A leucine in a loop of the target, met by side chains from both antibody chains, is the landmark of this site on a bacterial glutaredoxin domain-containing protein. The site also takes in a leucine-rich helix, a strand and the N-terminus. The binder is an antibody Fv. Every structure and binding outcome here is a computer prediction, not a measurement.

Target: MTRGVDEIYVAKGKKAVHLDLKASRPGKAELLALLLGPTGGLRAPTLRVGRTLLVGFNEEAYAKILK

Starting design: VH: QVQLPESGPRLVKPSETLSLTCSVSGESDDDDLYEWTWIRQHPGKGLEWIGNILSDGTTYYSPSLKTRLTISIDTSKNQFYLRLNSATAADTAVYYCARIELDTENEGQVTLIIDVWGQGTTVTVSS VL: DIVMTQSPLSLPVTPGEPASISCRSSQSVLTSNGTNRLDWYLQKPGQSPQLLIYLSSIRFSGVPDRFSGSGSGTYFTLKISRVEAEDVGVYYCMQNLQSPLTFGQGTKVEIK

Here is the predicted structure of the unmutated complex.
């Protein structure tokens, strides 16, 4: 399901964690868990922009990717 | 194609543990991300989500069942399991295991879908 | 929890005629990026559920184009343009915006 996705930005509080999947790819369970909230639902918002996933809302990541 | 047969005892006595196994076969796409889930269907009622498990053992449980619920996985056997303690008549249902797939194929639209279901197994809680 | 309410609960139909099922959620299932996390499943007699429609309007692989979904926010509709005998069963809407995942109570479609 992450076919064609090169990078992910994951909101963690006011910070964003950047994952470059071309450089290093986490295990499938670890990667999927990053997209899930504490109760197991897909975080909202979560969106795909070209080859980037934005997981959760982070103002800095949105400004960078959605310019 | 992926198949998810459920197995386990069909009759459970009240206060005892309901235990089911889901055997996963036919999976072939290593690029996809999946959760494994249990869902049940009560007589005369609709579907109820029970909980999910990831391949590393991470679990997410329905709050209504959380105190009685254990979901586990054995990836070497391609199986995941449901244990529901202290069974009551309210636990009588058809139990399904199913696969949840992350769908990122649509630009701007990311979701989780339940794309494969097992055939279901009926569990009756009765003395 | 997000409560999903379907109408009607029983829908007798004549083959070849259209059918329409509605689903209401107790709170919006629309994400801030414009995605409705609302799916439709069909459970045919004696079978397990199968996915029909996801993201409110996208047909799952292999689903005939006589099935269509529409709606946004808190109100959604599944339509069958011309009902066939194989379409009988119980239709469920489901939200996957937040945990716990919740289903409507089902709409039983049967030939009258």
């Amino acid at each position: 399901m992450t076919r064609g996705v090169d990078e992910i930005y994951v909101a963690k509080g006011k910070k964003a964690v950047h994952l470059d999947l071309k450089a290093s790819r986490p295990g499938k369970a670890e990667l999927l868990a990053l997209l899930l909230g504490p109760t197991g639902g897909l975080r909202a918002p979560t969106l795909r922009v070209g080859r980037t996933l934005l997981v959760g809302f982070n103002e800095e990541a949105y400004a960078k990717i959605l310019k | 194609q992926v198949q998810l047969p459920e197995s386990g005892p069909r009759l459970v006595k009240p206060s005892e543990t309901l235990s089911l196994t889901c055997s996963v076969s036919g999976e072939s796409d290593d690029d996809d991300l999946y959760e494994w889930t249990w869902i049940r269907q009560h007589p005369g009622k609709g579907l109820e989500w029970i909980g999910n498990i990831l391949s590393d053992g991470t679990t997410y449980y329905s709050p209504s069942l959380k105190t009685r619920l254990t979901i586990s996985i054995d990836t070497s056997k391609n199986q995941f399991y449901l244990r529901l303690n202290s069974a009551t008549a309210a636990d009588t249902a058809v139990y399904y295991c199913a696969r949840i797939e992350l769908d990122t194929e649509n630009e701007g639209q990311v979701t989780l879908i339940i794309d494969v279901w097992g055939q279901g197994t009926t569990v009756t809680v009765s003395s | 929890d997000i409560v999903m309410t379907q109408s009607p609960l029983s829908l007798p139909v004549t083959p070849g005629e259209p059918a329409s099922i509605s689903c209401r959620s107790s709170q919006s299932v629309l994400t801030s990026n414009g995605t409705n996390r609302l799916d439709w499943y069909l459970q045919k007699p004696g079978q397990s559920p199968q996915l029909l429609i996801y993201l409110s309007s996208i047909r799952f692989s292999g689903v005939p184009d006589r099935f269509s979904g529409s709606g946004s926010g808190t109100y959604f509709t599944l339509k069958i343009s011309r009902v066939e005998a194989e379409d009988v069963g119980v239709y469920y809407c489901m939200q996957n915006l937040q945990s716990p995942l919740t289903f409507g109570q089902g709409t039983k479609v049967e030939i009258k």

Numbering is sequential along each chain. Binder residues are marked heavy or light, and all others belong to the target. Each step makes one or more swaps in the best design so far and is compared with it.

What happens with heavy L54V, in CDR-H2?

Result: Predicted affinity decreases, and the starting design stays. The leucine lies across target L32, A33 and L36. Valine keeps L32 and picks up A29 but loses the other contacts, so it is probably too short to cover this nonpolar surface as well.

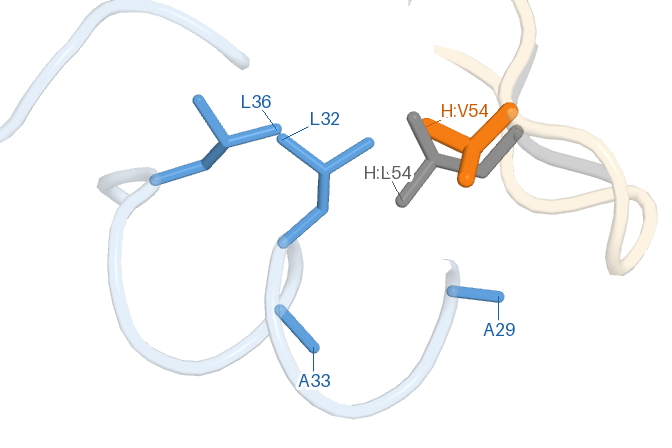
Heavy L54V beside target A29, L32, A33 and L36, with the old side chain gray, the new one orange and the target's residues blue. Only one of the repeated predictions is pictured each time, with dashes for its possible hydrogen bonds; the text follows the consensus of the predictions, so the two can differ.

How does heavy D56N, in the same loop, fare?

Result: The swap is predicted to be beneficial, and it is carried forward. The aspartate rests against target A29. Asparagine keeps that contact and also reaches E30, forming a hydrogen bond. A likely explanation is that the amide removes a negative charge near the target's glutamate and offers it a donor instead.

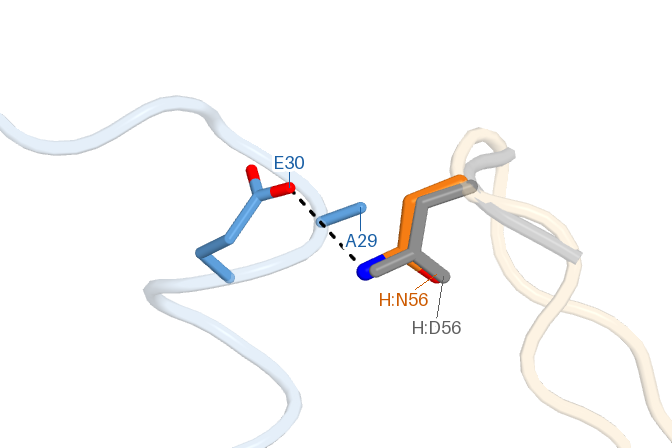
Heavy D56N with target A29 and E30.

What does reversing a charge in CDR-H3 with heavy E105R do?

Result: Predicted affinity is about the same, and the swap is not kept. The glutamate forms a salt bridge with target R3 in the starting design, but only grazes it in the best design so far. Arginine finds no lasting partner, which suggests that the charge here contributes little.

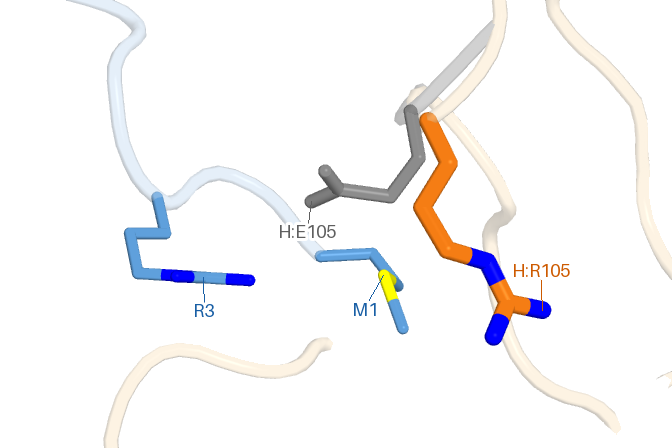
Heavy E105R with target M1 and R3.

What comes of heavy E35M, in CDR-H1?

Result: Predicted affinity increases, making this the best design so far. The glutamate sits against target L32, while methionine contacts both L32 and L36. Heavy D32 also gains a backbone hydrogen bond with target K28. A flexible, nonpolar side chain plausibly suits these leucines better than a carboxylate, which is costly to shield from water.

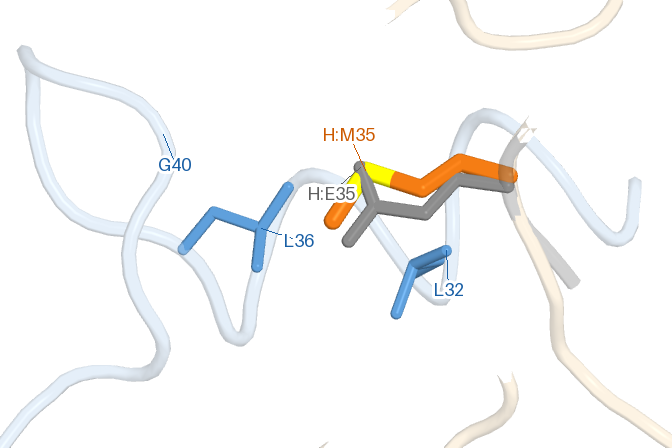
Heavy E35M with target L32, L36 and G40.

How does the next step, heavy L112W in CDR-H3, turn out?

Result: It is predicted to be severely damaging, so leucine stays. That leucine contacts target L42, and tryptophan extends to L32 and L36 as well. However, heavy M35 loses L32, and heavy L54 shifts from A29 and A33 to L32 and L36. The large ring seems to disturb its neighbours' packing, at a cost its added contacts cannot repay.

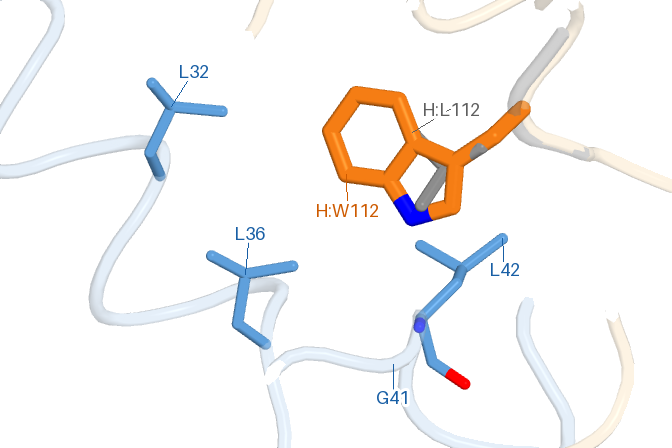
Heavy L112W with target L32, L36, G41 and L42.

What about heavy L33I/L112V, in CDR-H1 and CDR-H3?

Result: Predicted affinity is far lower, and neither swap is kept. Isoleucine retains the leucine's contacts with target T2, K28, L31 and L32, whereas the shorter valine scarcely reaches L42. Backbone hydrogen bonds also disappear between heavy D29 and target K28, and between heavy D31 and target T2. Poorer cover of L42 or a shifted CDR-H1 could be responsible, and this step cannot separate them.

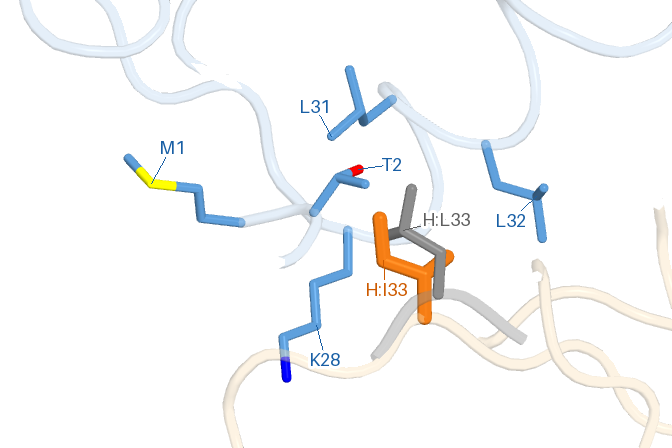
Heavy L33I with target M1, T2, K28, L31 and L32.

What follows from heavy G108Y in CDR-H3 together with light N33D in CDR-L1?

Result: The predicted effect is positive, and both swaps are carried forward. The glycine pairs with target R48 through a backbone hydrogen bond. Tyrosine preserves that bond and lays its ring against L47 and V49. On the light chain, aspartate keeps the asparagine's contacts with target P45 and L47 and adds a hydrogen bond to the T46 backbone. Heavy E105, E107 and V110 gain contacts too. Both changes plausibly improve the fit along the strand, but neither is tested alone.

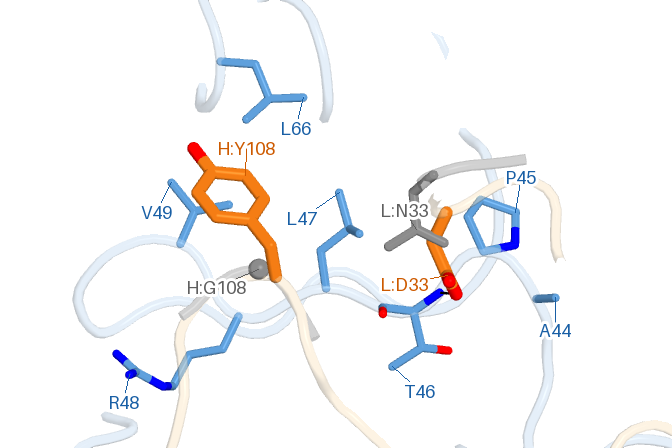
Light N33D and heavy G108Y with target P45, T46, L47, R48 and V49.

How does the design respond to heavy Y60D/L102A, in CDR-H2 and CDR-H3?

Result: Predicted affinity decreases sharply, and the pair is dropped. The tyrosine covers target L36, T39 and G40, while aspartate only brushes G40. The leucine contacts target L35 and makes a backbone hydrogen bond with M1, while alanine loses that bond and hardly meets L32 or L35. Both swaps remove nonpolar surface, so either or both may account for the loss.

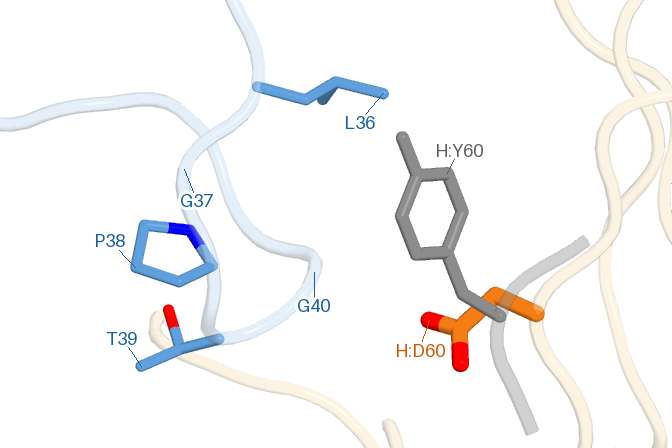
Heavy Y60D with target L36, G37, P38, T39 and G40.

What does light S32N, in CDR-L1, bring?

Result: This swap is predicted to be neutral, and the best design so far is unchanged. Serine makes only glancing contact with target A44 and P45. Asparagine settles against P45, but a small polar group on a proline apparently adds little.

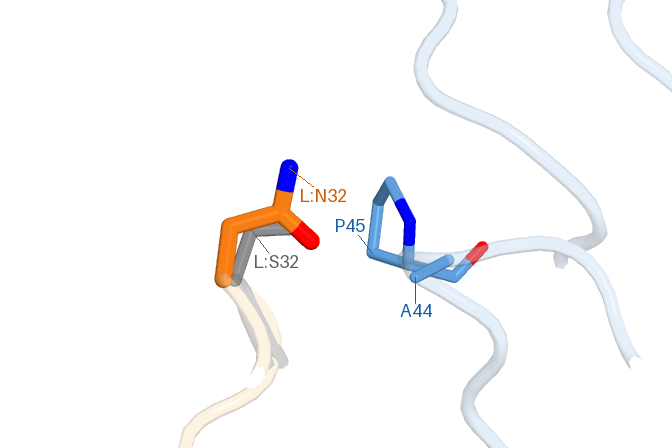
Light S32N with target A44 and P45.

What is the effect of heavy Y34S/L102Y, in CDR-H1 and CDR-H3?

Result: The pair is predicted to be strongly deleterious and is set aside. At heavy position 34, tyrosine and serine alike only skim target L32. At heavy position 102, tyrosine keeps the leucine's contact with target L35 and adds packing against M1 and L42, but loses the backbone hydrogen bond with M1. Heavy D31, D32 and T104 also lose backbone bonds, with target T2, K28 and R48 respectively. The new ring may push the loops out of position, though the serine could contribute.

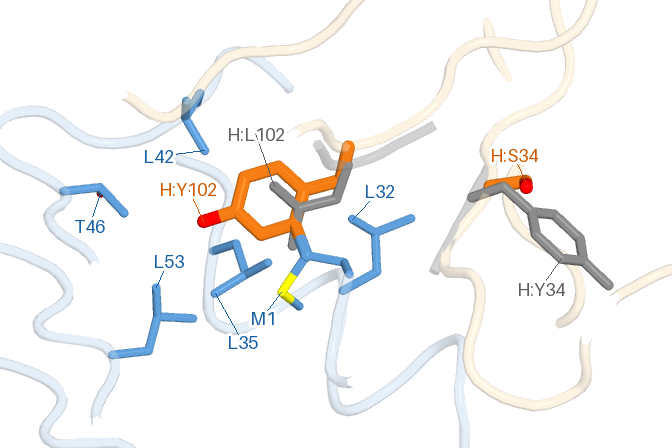
Heavy L102Y and Y34S with target M1, L32, L35, L42, T46 and L53.

What happens in a step with only heavy Y34T?

Result: The swap is predicted to be tolerated, with no clear gain, and is not kept. Threonine, like tyrosine, hardly contacts target L32, and heavy D32 loses its bond with target K28. The ring thus seems dispensable. That casts suspicion on heavy L102Y in the previous step without settling the matter, since serine and threonine differ.

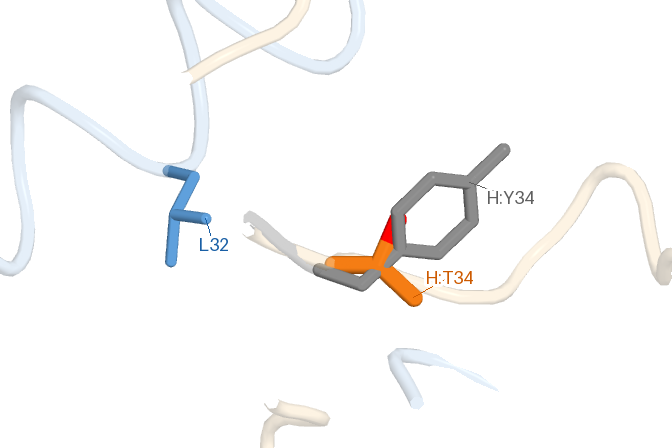
Heavy Y34T with target L32.

How does heavy Y60N fare?

Result: Predicted affinity is lower, so tyrosine remains. Asparagine gives up the ring's packing against target L36, T39 and G40, leaving only a faint contact with G40. A new salt bridge between heavy D31 and target R25 does not make up for it. The broad aromatic surface is probably what this spot needs.

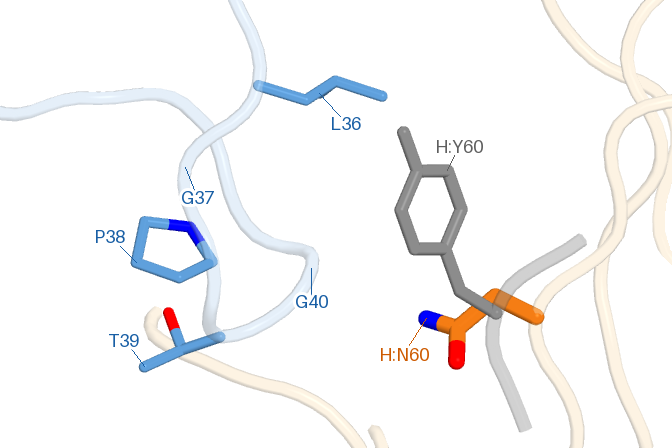
Heavy Y60N with target L36, G37, P38, T39 and G40.

And heavy Y60Q, a longer amide at that position?

Result: The predicted effect is negative, and the swap is discarded. Glutamine forms a hydrogen bond with the backbone of target G40 but does not reproduce the tyrosine's packing. Heavy L33 also loses target L32. As with aspartate and asparagine, a polar group appears a poor substitute for a ring lying where the helix gives way to the loop.

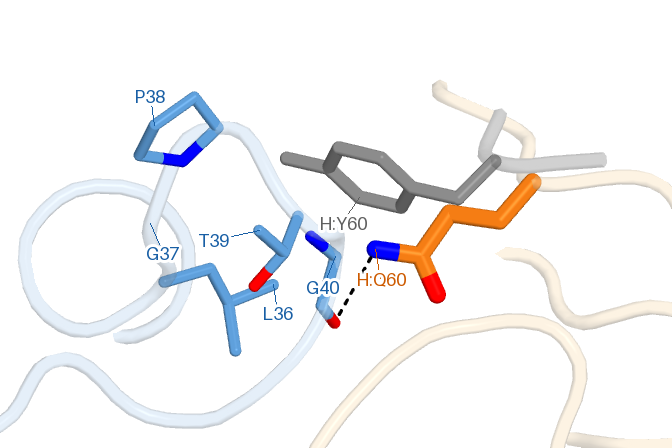
Heavy Y60Q with target L36, G37, P38, T39 and G40.

What comes of heavy Y34P/V110D, in CDR-H1 and CDR-H3?

Result: Predicted affinity decreases steeply, and neither swap goes forward. The valine nestles among target T46, L47, R48 and L53, whereas aspartate leaves them and contacts M1. Proline, like the tyrosine it replaces, has little target contact, just grazing K28 and L32, but neighbouring heavy L33 loses target T2 and L31. A charge in a largely nonpolar spot and a proline constraining CDR-H1 are both plausible causes.

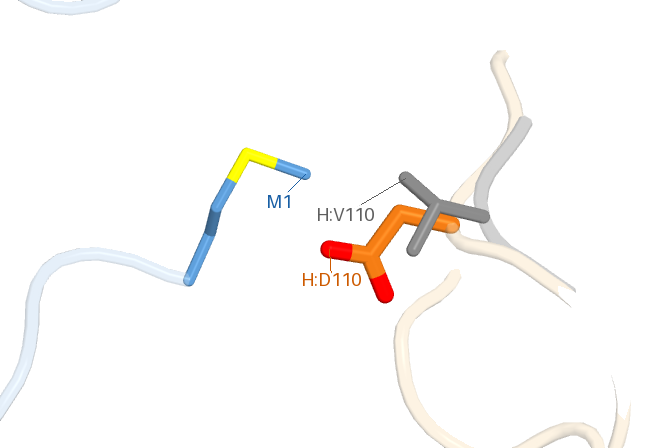
Heavy V110D with target M1, showing the old binder laid onto the new pose.

What does heavy S55M, in CDR-H2, do?

Result: Predicted affinity is essentially unchanged, and serine stays. Both side chains make only marginal contact with target A29. The added nonpolar length presumably finds no surface to cover.

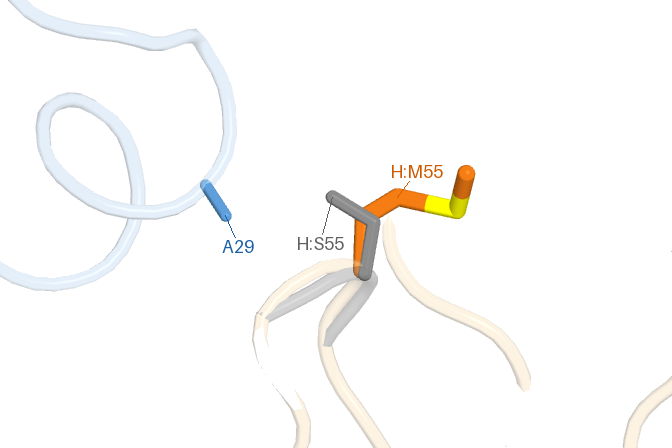
Heavy S55M with target A29.

Which design is best overall?

It carries heavy E35M/D56N/G108Y and light N33D. Its predicted affinity is far higher than the starting design's, and its interface is modelled with confidence.

Final design: VH: QVQLPESGPRLVKPSETLSLTCSVSGESDDDDLYMWTWIRQHPGKGLEWIGNILSNGTTYYSPSLKTRLTISIDTSKNQFYLRLNSATAADTAVYYCARIELDTENEYQVTLIIDVWGQGTTVTVSS VL: DIVMTQSPLSLPVTPGEPASISCRSSQSVLTSDGTNRLDWYLQKPGQSPQLLIYLSSIRFSGVPDRFSGSGSGTYFTLKISRVEAEDVGVYYCMQNLQSPLTFGQGTKVEIK

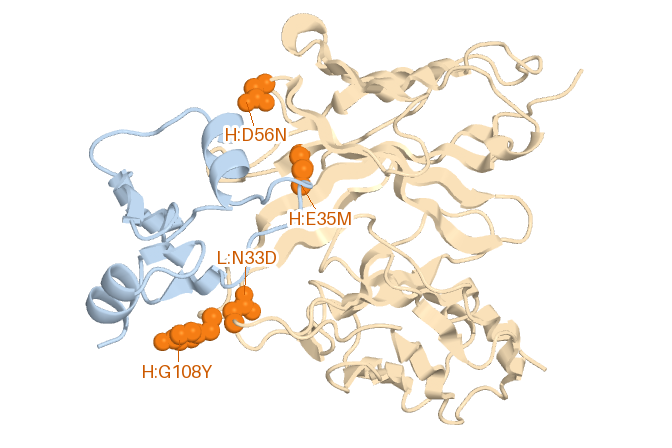
The whole final complex, with the target pale blue, the binder pale orange and the side chains that differ from the start as orange spheres.

What does this target want from a binder?

Along the helix and adjoining loop, the predictions favor nonpolar cover: methionine over glutamate at heavy 35, leucine over valine at heavy 54, and tyrosine over the amides at heavy 60. Beside target E30, they favor a neutral hydrogen-bond donor at heavy 56.

Along the strand, they favor heavy Y108 and light D33 as a pair, with the backbone bond to target R48 preserved. Heavy L112 and light R37 hold target L42, though light R37 is never varied. Heavy L33, L102 and V110 also carry the modelled interface and look worth keeping as aliphatic side chains, although each is changed only alongside another swap. Heavy 34, 55 and 105 and light 32 accept the single swaps tried, without predicted benefit.

The predictions argue against tryptophan at heavy 112, against trading well-packed side chains for shorter or polar ones, and against changes that gain contacts in one place while unsettling neighbouring packing or backbone hydrogen bonds.